The target is a DUF3806 domain-containing protein from an Acidobacteriota bacterium: MNQLKAIEENAELVINGVGRMCGVQLDYDEKSVEWLDGYIKRNRKDFDEKTVEKMTNILGSFLGECIRRNFGGEWKISENGFGIIFDSKNAVYPFAKTEKHLRNGSEDSIVGLYKMIPVVFNK

The starting binder is a nanobody, numbered sequentially: QVQLQESGGGLVQAGGSLRLSCAASGRTEDIFIMGWFRQAPGKEREFVATVDWPSGSAVYADFVKGRFTLSRDNAKNMVYLQMNSLKPEDTAVYYCGALAIYDYYGKPTLEAYWGQGTQVTVSS

The predicted pose of the binder on its target:
């Protein structure tokens, strides 16, 4: 319960903090995930480890809330980690994906994950 | 915490130029976005230009149209706004703003900081 509230609050920090300070109106939608993908691309190599950890938390919360609000699923702890579970075969892990994008770059793109969900999970 | 101090405002004729400066002090290592906003009388504060502190990449409001250039000095924790081809509609109080990211007991928090502002007046 407290974890879900923290996720929702962290997702709002992206909109009201990062978006506002960059002069962009963000919402829980694909266009905003695309904007955030670009933000990660241009900044990731200059983030230190503590910043990557904080950004994983905040940006992963935003990505996950975009997915949950538009495609459904539930935040759950599973044997594969904390993620959004759609059914026994279909789950995504927004925090892990966001961390990989921050650390590895475009090969682990958050917008790539977002766009594959409706195609692969029939959402 | 972070303190922001603006300078460089003043009166200038239309077509002229001004250079604004903003110095950050205090816990500046956690700043990750910094730049400029402005507020004309009777209007809301609006975005002008900010820089992503880690990369140095800048974004600008559409009304700037290449007239303003944002730059930074990481070593001095400074941002600068070079304003050229100034118009009367650029008249406003210009505020330096910064966004920092902190971790409070395992909970990340974003904090916005603002300077007191510097008046820019562009006469026709």
């Amino acid at each position: 319960m407290n974890q879900l509230k923290a996720i929702e609050e962290n997702a709002e920090l992206v909109i009201n903090g990062v978006g506002r300070m960059c002069g962009v109106q963000l919402d829980y939608d694909e266009k905003s995930v695309e904007w955030l993908d670009g933000y990660i691309k241009r900044n990731r190599k200059d983030f230190d480890e503590k910043t990557v950890e904080k950004m994983t938390n905040i940006l992963g919360s935003f990505l996950g809330e975009c997915i949950r609000r538009n495609f459904g699923g539930e935040w759950k702890i599973s044997e594969n980690g904390f993620g959004i579970i759609f059914d026994s075969k279909n789950a995504v892990y927004p925090f892990a994906k966001t961390e990989k994008h921050l650390r590895n770059g475009s090969e682990d793109s958050i917008v790539g994950l977002y766009k594959m969900i409706p195609v692969v999970f029939n959402k | 915490q972070v303190q922001l101090q603006e300078s460089g405002g003043g009166l200038v004729q239309a077509g002229g130029s001004l250079r604004l400066s903003c110095a950050a002090s205090g816990r500046t290592e956690d700043i990750f976005i910094m730049g400029w906003f402005r507020q004309a009388p009777g209007k809301e504060r609006e975005f002008v230009a900010t820089v992503d502190w880690p990369s140095g990449s800048a974004v600008y409001a559409d009304f700037v149209k290449g007239r303003f250039t944002l730059s930074r000095d990481n070593a001095k924790n400074m941002v600068y706004l070079q304003m050229n081809s100034l118009k009367p509609e650029d008249t406003a109080v210009y505020y330096c703003g910064a966004l920092a990211i902190y971790d409070y007991y395992g909970k990340p928090t974003l904090e916005a900081y603002w300077g007191q502002g510097t008046q820019v007046t562009v006469s026709s």

All structures and binding outcomes described here come from computation, not from experiment.

With Asp52Glu introduced, the binder's predicted affinity falls. The longer CDR2 side chain keeps the salt bridge to target Arg42 and the hydrogen bond to Asn43, and reaches Tyr39. However, binder Ile33 shifts from target Val18 to Cys22, which binder Val59 leaves, suggesting that the extra length disturbs neighbouring packing.

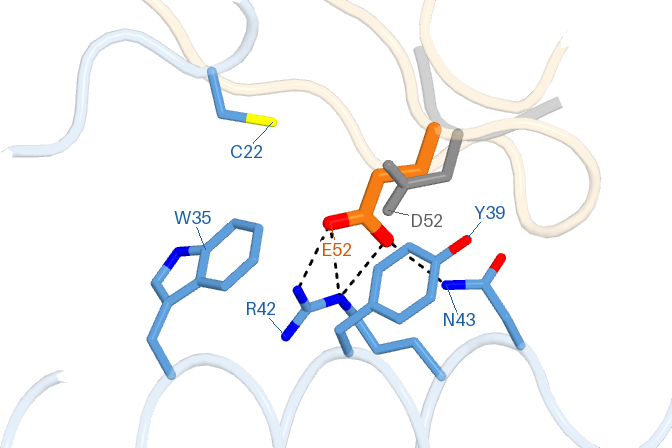
Asp52Glu, with the old side chain gray, the new one orange, and target residues including Tyr39, Arg42 and Asn43 blue. Throughout, dashed lines are the polar contacts of just the one model drawn; the text goes by what most predictions agree on, which may be fewer bonds.

Following Ile101Asp, the modelled complex shows impaired binding. This CDR3 position gains a salt bridge to target Lys54 but loses contact with Ile58. The charge pair apparently does not repay the lost hydrophobic packing.

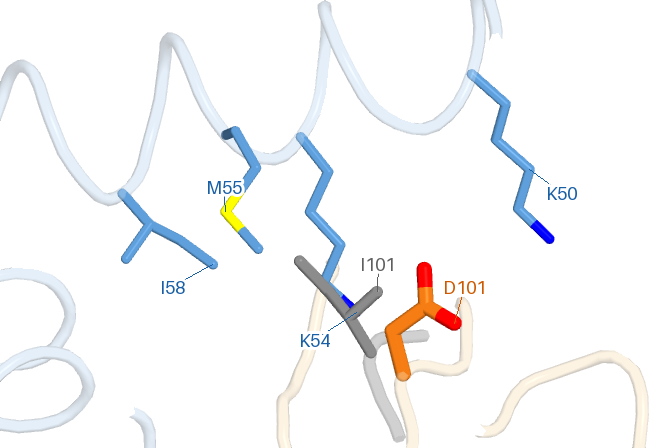
Ile101Asp beside target Lys54, Met55 and Ile58.

Consider Ile33Leu+Gly97Leu+Leu99Asp. Relative to the starting binder, predicted affinity is sharply lowered, and no reliable binding geometry emerges. Binder Ile33 and Leu99 normally cover target Val18 and Met21. Burying a charge there is plausibly costly, although no mutation is isolated.

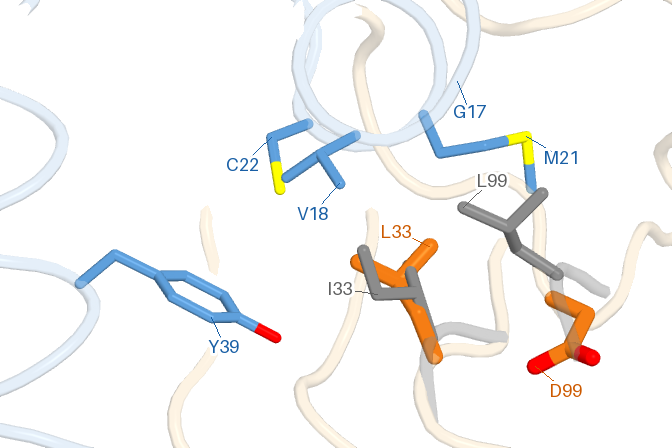
Ile33Leu and Leu99Asp overlaid on the earlier pose, near target Gly17, Val18 and Met21.

The Asp52Ile+Pro108Phe variant, modelled with the target, is seemingly a much weaker binder and cannot be placed with confidence. Isoleucine cannot reproduce the polar bonds to target Arg42 and Asn43, while phenylalanine may crowd target Asn57 and Ile58.

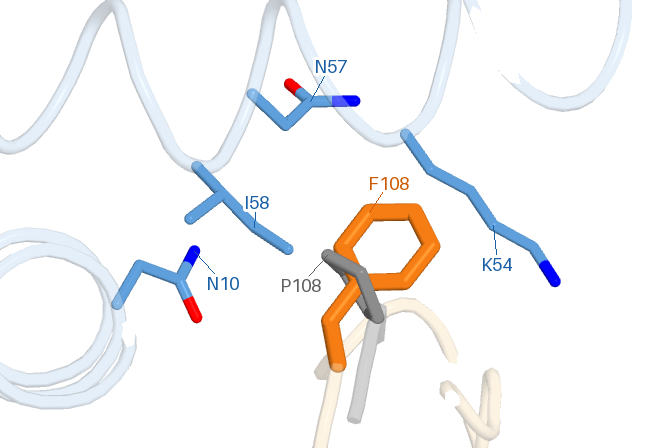
Pro108Phe beside target Lys54, Asn57 and Ile58.

Lys107Arg+Pro108His+Ala112Asp is predicted to leave the nanobody binding less tightly. Binder His108 adds contact with target Lys54, but position 107 loses its salt bridge to target Glu9, and binder Asp112 only grazes target Arg20. Binder Asp52 also loses its bonds to target Arg42 and Asn43, which may contribute.

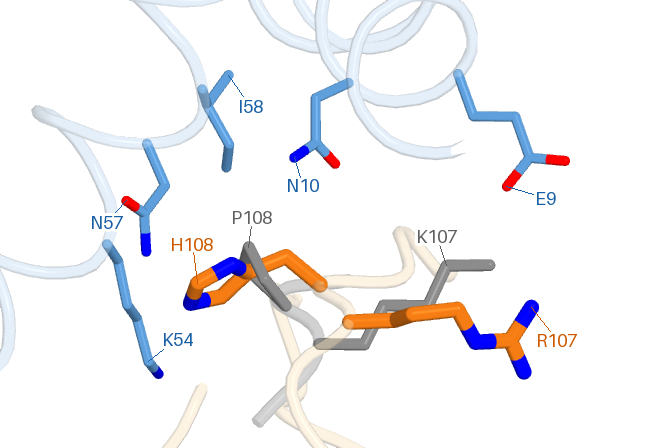
Pro108His and Lys107Arg near target Glu9, Lys54 and Ile58.

With Ser57Asn introduced, predicted affinity rises, and this design becomes the current lead. Serine hardly reaches target Arg42, whereas asparagine hydrogen-bonds to that residue's backbone and to Asn43. The amide's reach probably helps, even as binder Asp52 trades its bonds to those residues for one to target Tyr39.

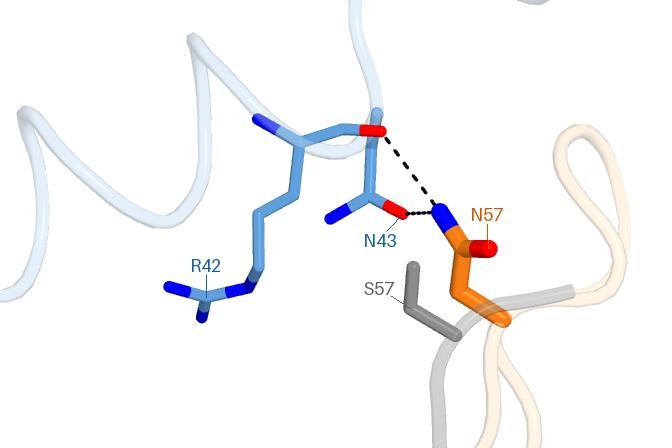
Ser57Asn beside target Arg42 and Asn43.

Consider Asp52Glu on this new background. Relative to the current lead, computed affinity is greatly lowered. Glutamate restores bonds to target Arg42 and Asn43, but binder Phe32 leaves target Phe47 and Thr51, and binder Phe47 leaves target Met21. The surrounding packing seems to matter more than the salt bridge.

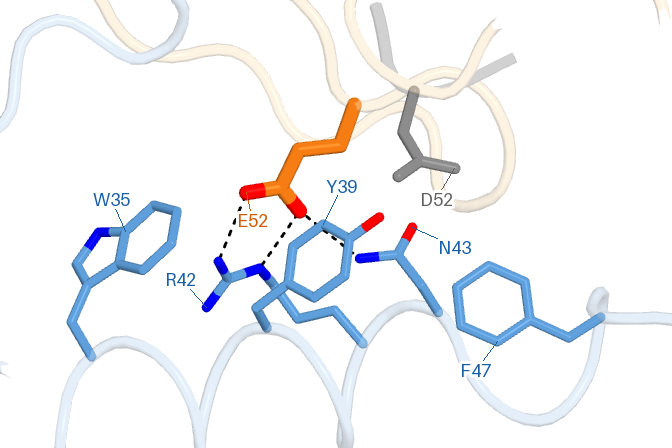
Asp52Glu among target Tyr39, Arg42, Asn43 and Phe47.

The modelled Asp52Glu+Ile101Leu+Asp103Glu variant appears to be a far weaker binder. Binder Leu101 adds a backbone hydrogen bond to target Lys54, and binder Glu103 rests against the same lysine. Yet the packing losses seen with Asp52Glu alone recur, making that mutation the likely liability.

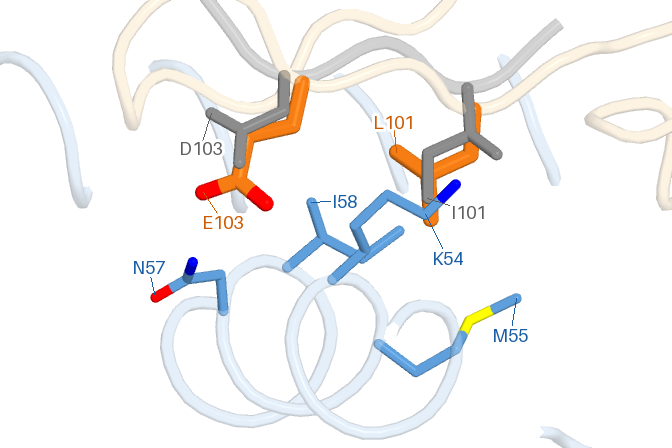
Ile101Leu and Asp103Glu near target Lys54, Met55 and Ile58.

Gly97Asn+Tyr102Gly+Leu110Phe is expected to leave the nanobody binding much less tightly, with no dependable pose. Asparagine may crowd target Met21, phenylalanine may fit poorly between target Leu13 and Ile58, and glycine may loosen CDR3. Their effects cannot be separated.

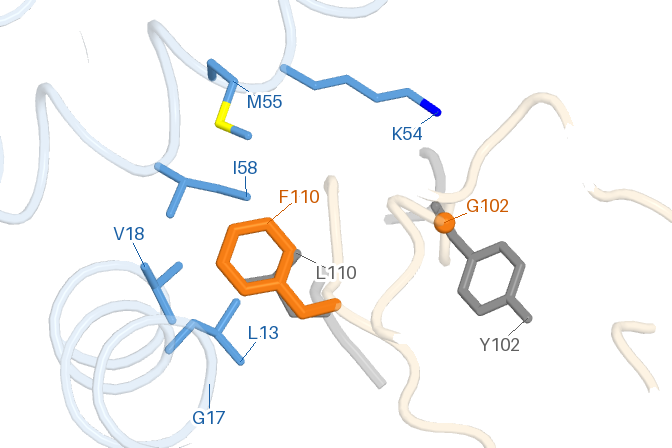
Leu110Phe and Tyr102Gly near target Leu13, Lys54 and Ile58.

With Phe32Leu+Ile101Leu introduced, computed affinity rises, and both mutations join the current lead. The smaller binder Leu32 keeps target Phe47 and Met55 but releases Tyr39 and Thr51, while binder Leu101 exchanges target Ile58 for Thr51. Binder Ile33 regains target Val18. The leucines may share this largely hydrophobic surface more comfortably, though neither can be credited alone.

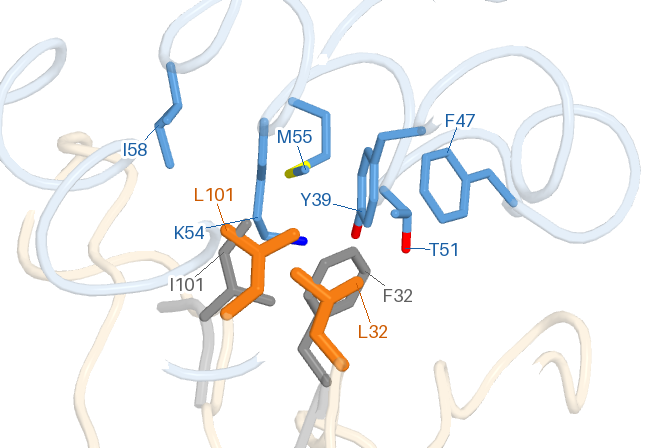
Phe32Leu and Ile101Leu among target Phe47, Thr51, Lys54 and Met55.

Following Asp52Glu+Ser55Gly, the complex shows severely impaired predicted binding. Glycine gives up serine's hydrogen bond and packing with target Asn43, and binder Pro54 loses target Phe47. Glutamate again reaches target Tyr39, evidently without compensating.

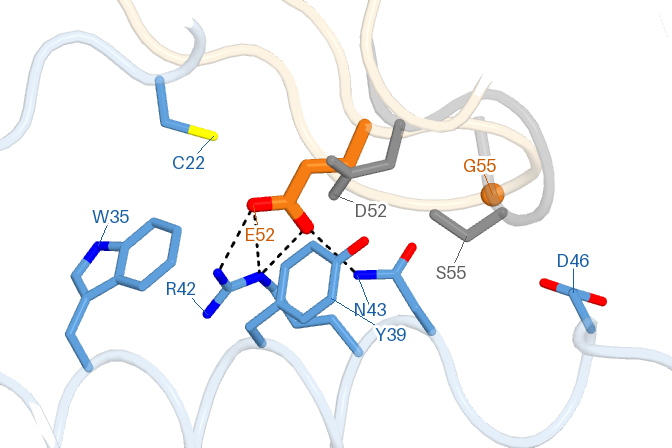
Asp52Glu and Ser55Gly near target Tyr39, Arg42, Asn43 and Asp46.

Consider Ala100Leu+Asp103Asn+Lys107Arg. Relative to the current lead, predicted affinity is raised, and all three are carried forward. Binder Asn103 settles against target Lys54, and binder Asn57 recovers a hydrogen bond to target Asn43. However, binder Leu100 makes no persistent contact and position 107 loses its salt bridge to target Glu9, so the contacts explain the gain only partly.

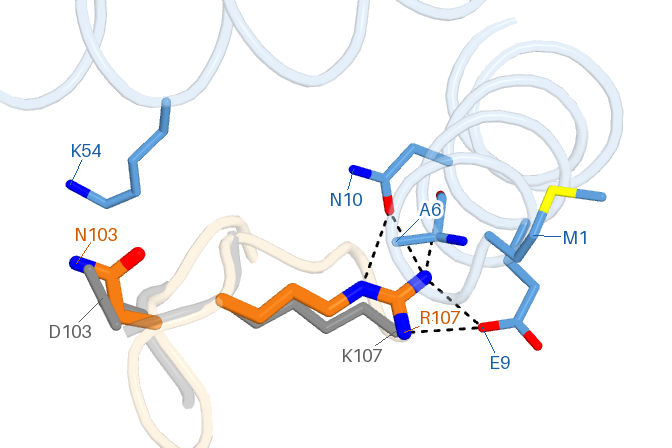
Lys107Arg and Asp103Asn near target Ala6, Glu9 and Lys54.

The Leu32Ala+Thr50Ile+Tyr102Phe variant is modelled as a much weaker binder, with its placement uncertain. Isoleucine lacks the hydroxyl with which binder Thr50 presumably bonds to the target Met21 backbone, and alanine offers less surface to target Met55. Either could contribute.

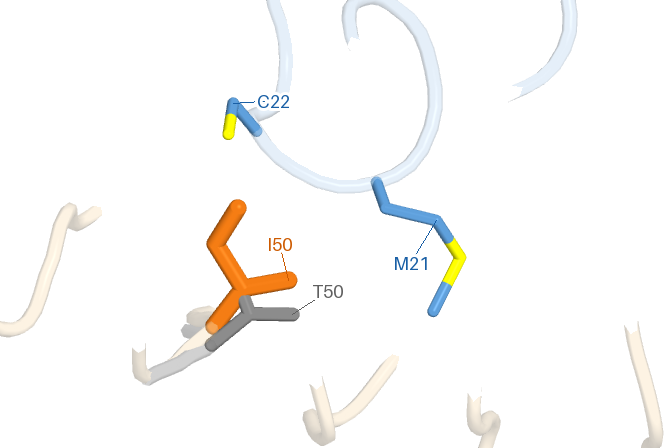
Thr50Ile overlaid on the earlier pose, beside target Met21 and Cys22.

Ser55Arg is predicted to leave the nanobody binding less tightly. Arginine forms a salt bridge with target Asp46, but binder positions 55 and 57 both lose hydrogen bonds to target Asn43. A compact hydrogen-bonding side chain seems better suited here.

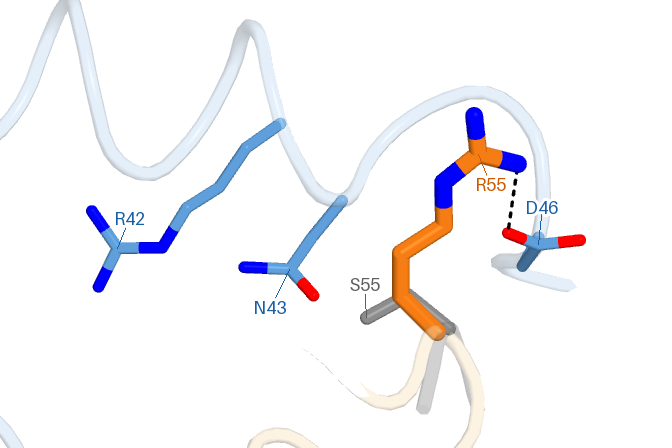
Ser55Arg beside target Arg42, Asn43 and Asp46.

With Ser55Gly+Leu99Phe introduced, modelled affinity falls steeply. Binder Leu99 spans target Gly17, Val18 and Met21, whereas phenylalanine retains only Met21. Binder Ile33 and Phe37 also lose contacts on this patch, suggesting that the ring fits poorly, while glycine again forfeits the bond to target Asn43.

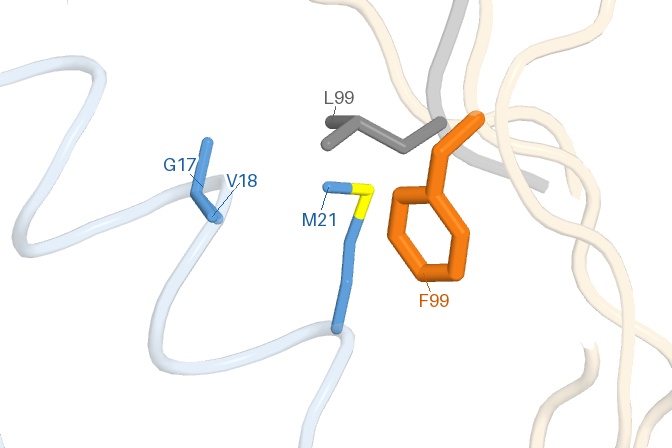
Leu99Phe beside target Gly17, Val18 and Met21.

Following Asp52Glu+Leu101Trp+Ala112Glu, computed binding is greatly impaired. Binder Trp101 trades target Thr51 for Ile58, which binder Leu110 loses, and binder Glu112 forms a salt bridge with target Arg20. Glu52 is again suspect, so the other mutations cannot be judged individually.

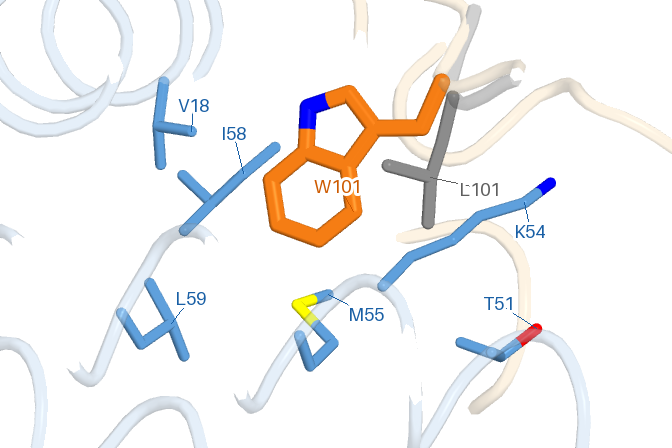
Leu101Trp among target Thr51, Lys54, Met55 and Ile58.

Consider Pro54Val+Val59Arg+Leu110Met. Predicted affinity is about unchanged, and the current lead stays. Binder Met110 extends its packing to target Val18 and Met55, but position 54 loses target Phe47, and binder Arg59 brings a like charge near target Arg42. These effects may cancel.

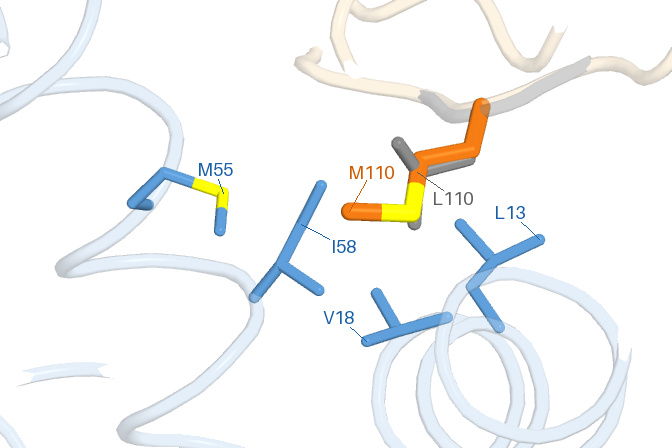
Leu110Met among target Leu13, Val18, Met55 and Ile58.

The best design overall carries Phe32Leu+Ser57Asn+Ala100Leu+Ile101Leu+Asp103Asn+Lys107Arg and is predicted to bind far better than the start, with a confidently modelled interface: QVQLQESGGGLVQAGGSLRLSCAASGRTEDILIMGWFRQAPGKEREFVATVDWPSGNAVYADFVKGRFTLSRDNAKNMVYLQMNSLKPEDTAVYYCGALLLYNYYGRPTLEAYWGQGTQVTVSS

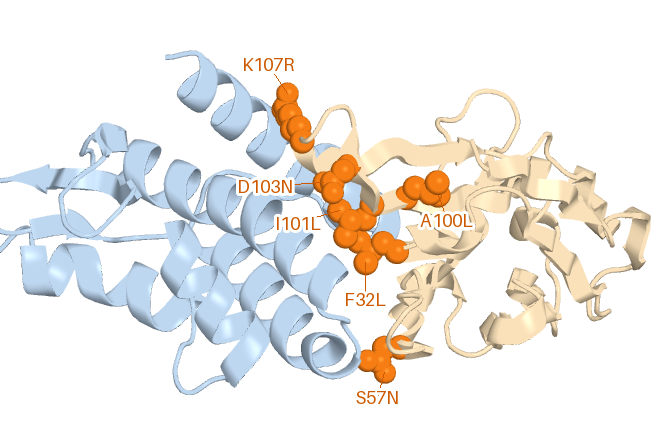
The final complex, with the target pale blue, the binder pale orange and the mutated side chains as orange spheres.

The predictions favor moderately sized aliphatic side chains over the target's hydrophobic helical surface. Binder Ile33 and Leu99 cover target Val18 and Met21, with framework Phe37, Phe47 and Trp114 surrounding that methionine and binder Thr50 bonding to its backbone. Binder Leu32, Leu101, Pro108 and Leu110 extend the packing across target Leu13, Lys54, Met55 and Ile58.

Around target Tyr39, Arg42 and Asn43, they favor compact polar residues in CDR2: aspartate at 52, serine at 55 and asparagine at 57. They disfavor glutamate at 52, arginine at 55 and aspartate at 101, although each forms a salt bridge. Less certainly, because the mutations occur only in combinations, they also disfavor enlarging binder Gly97, replacing Leu99 with an acidic or aromatic residue, and removing the hydroxyl of Thr50 or Ser55.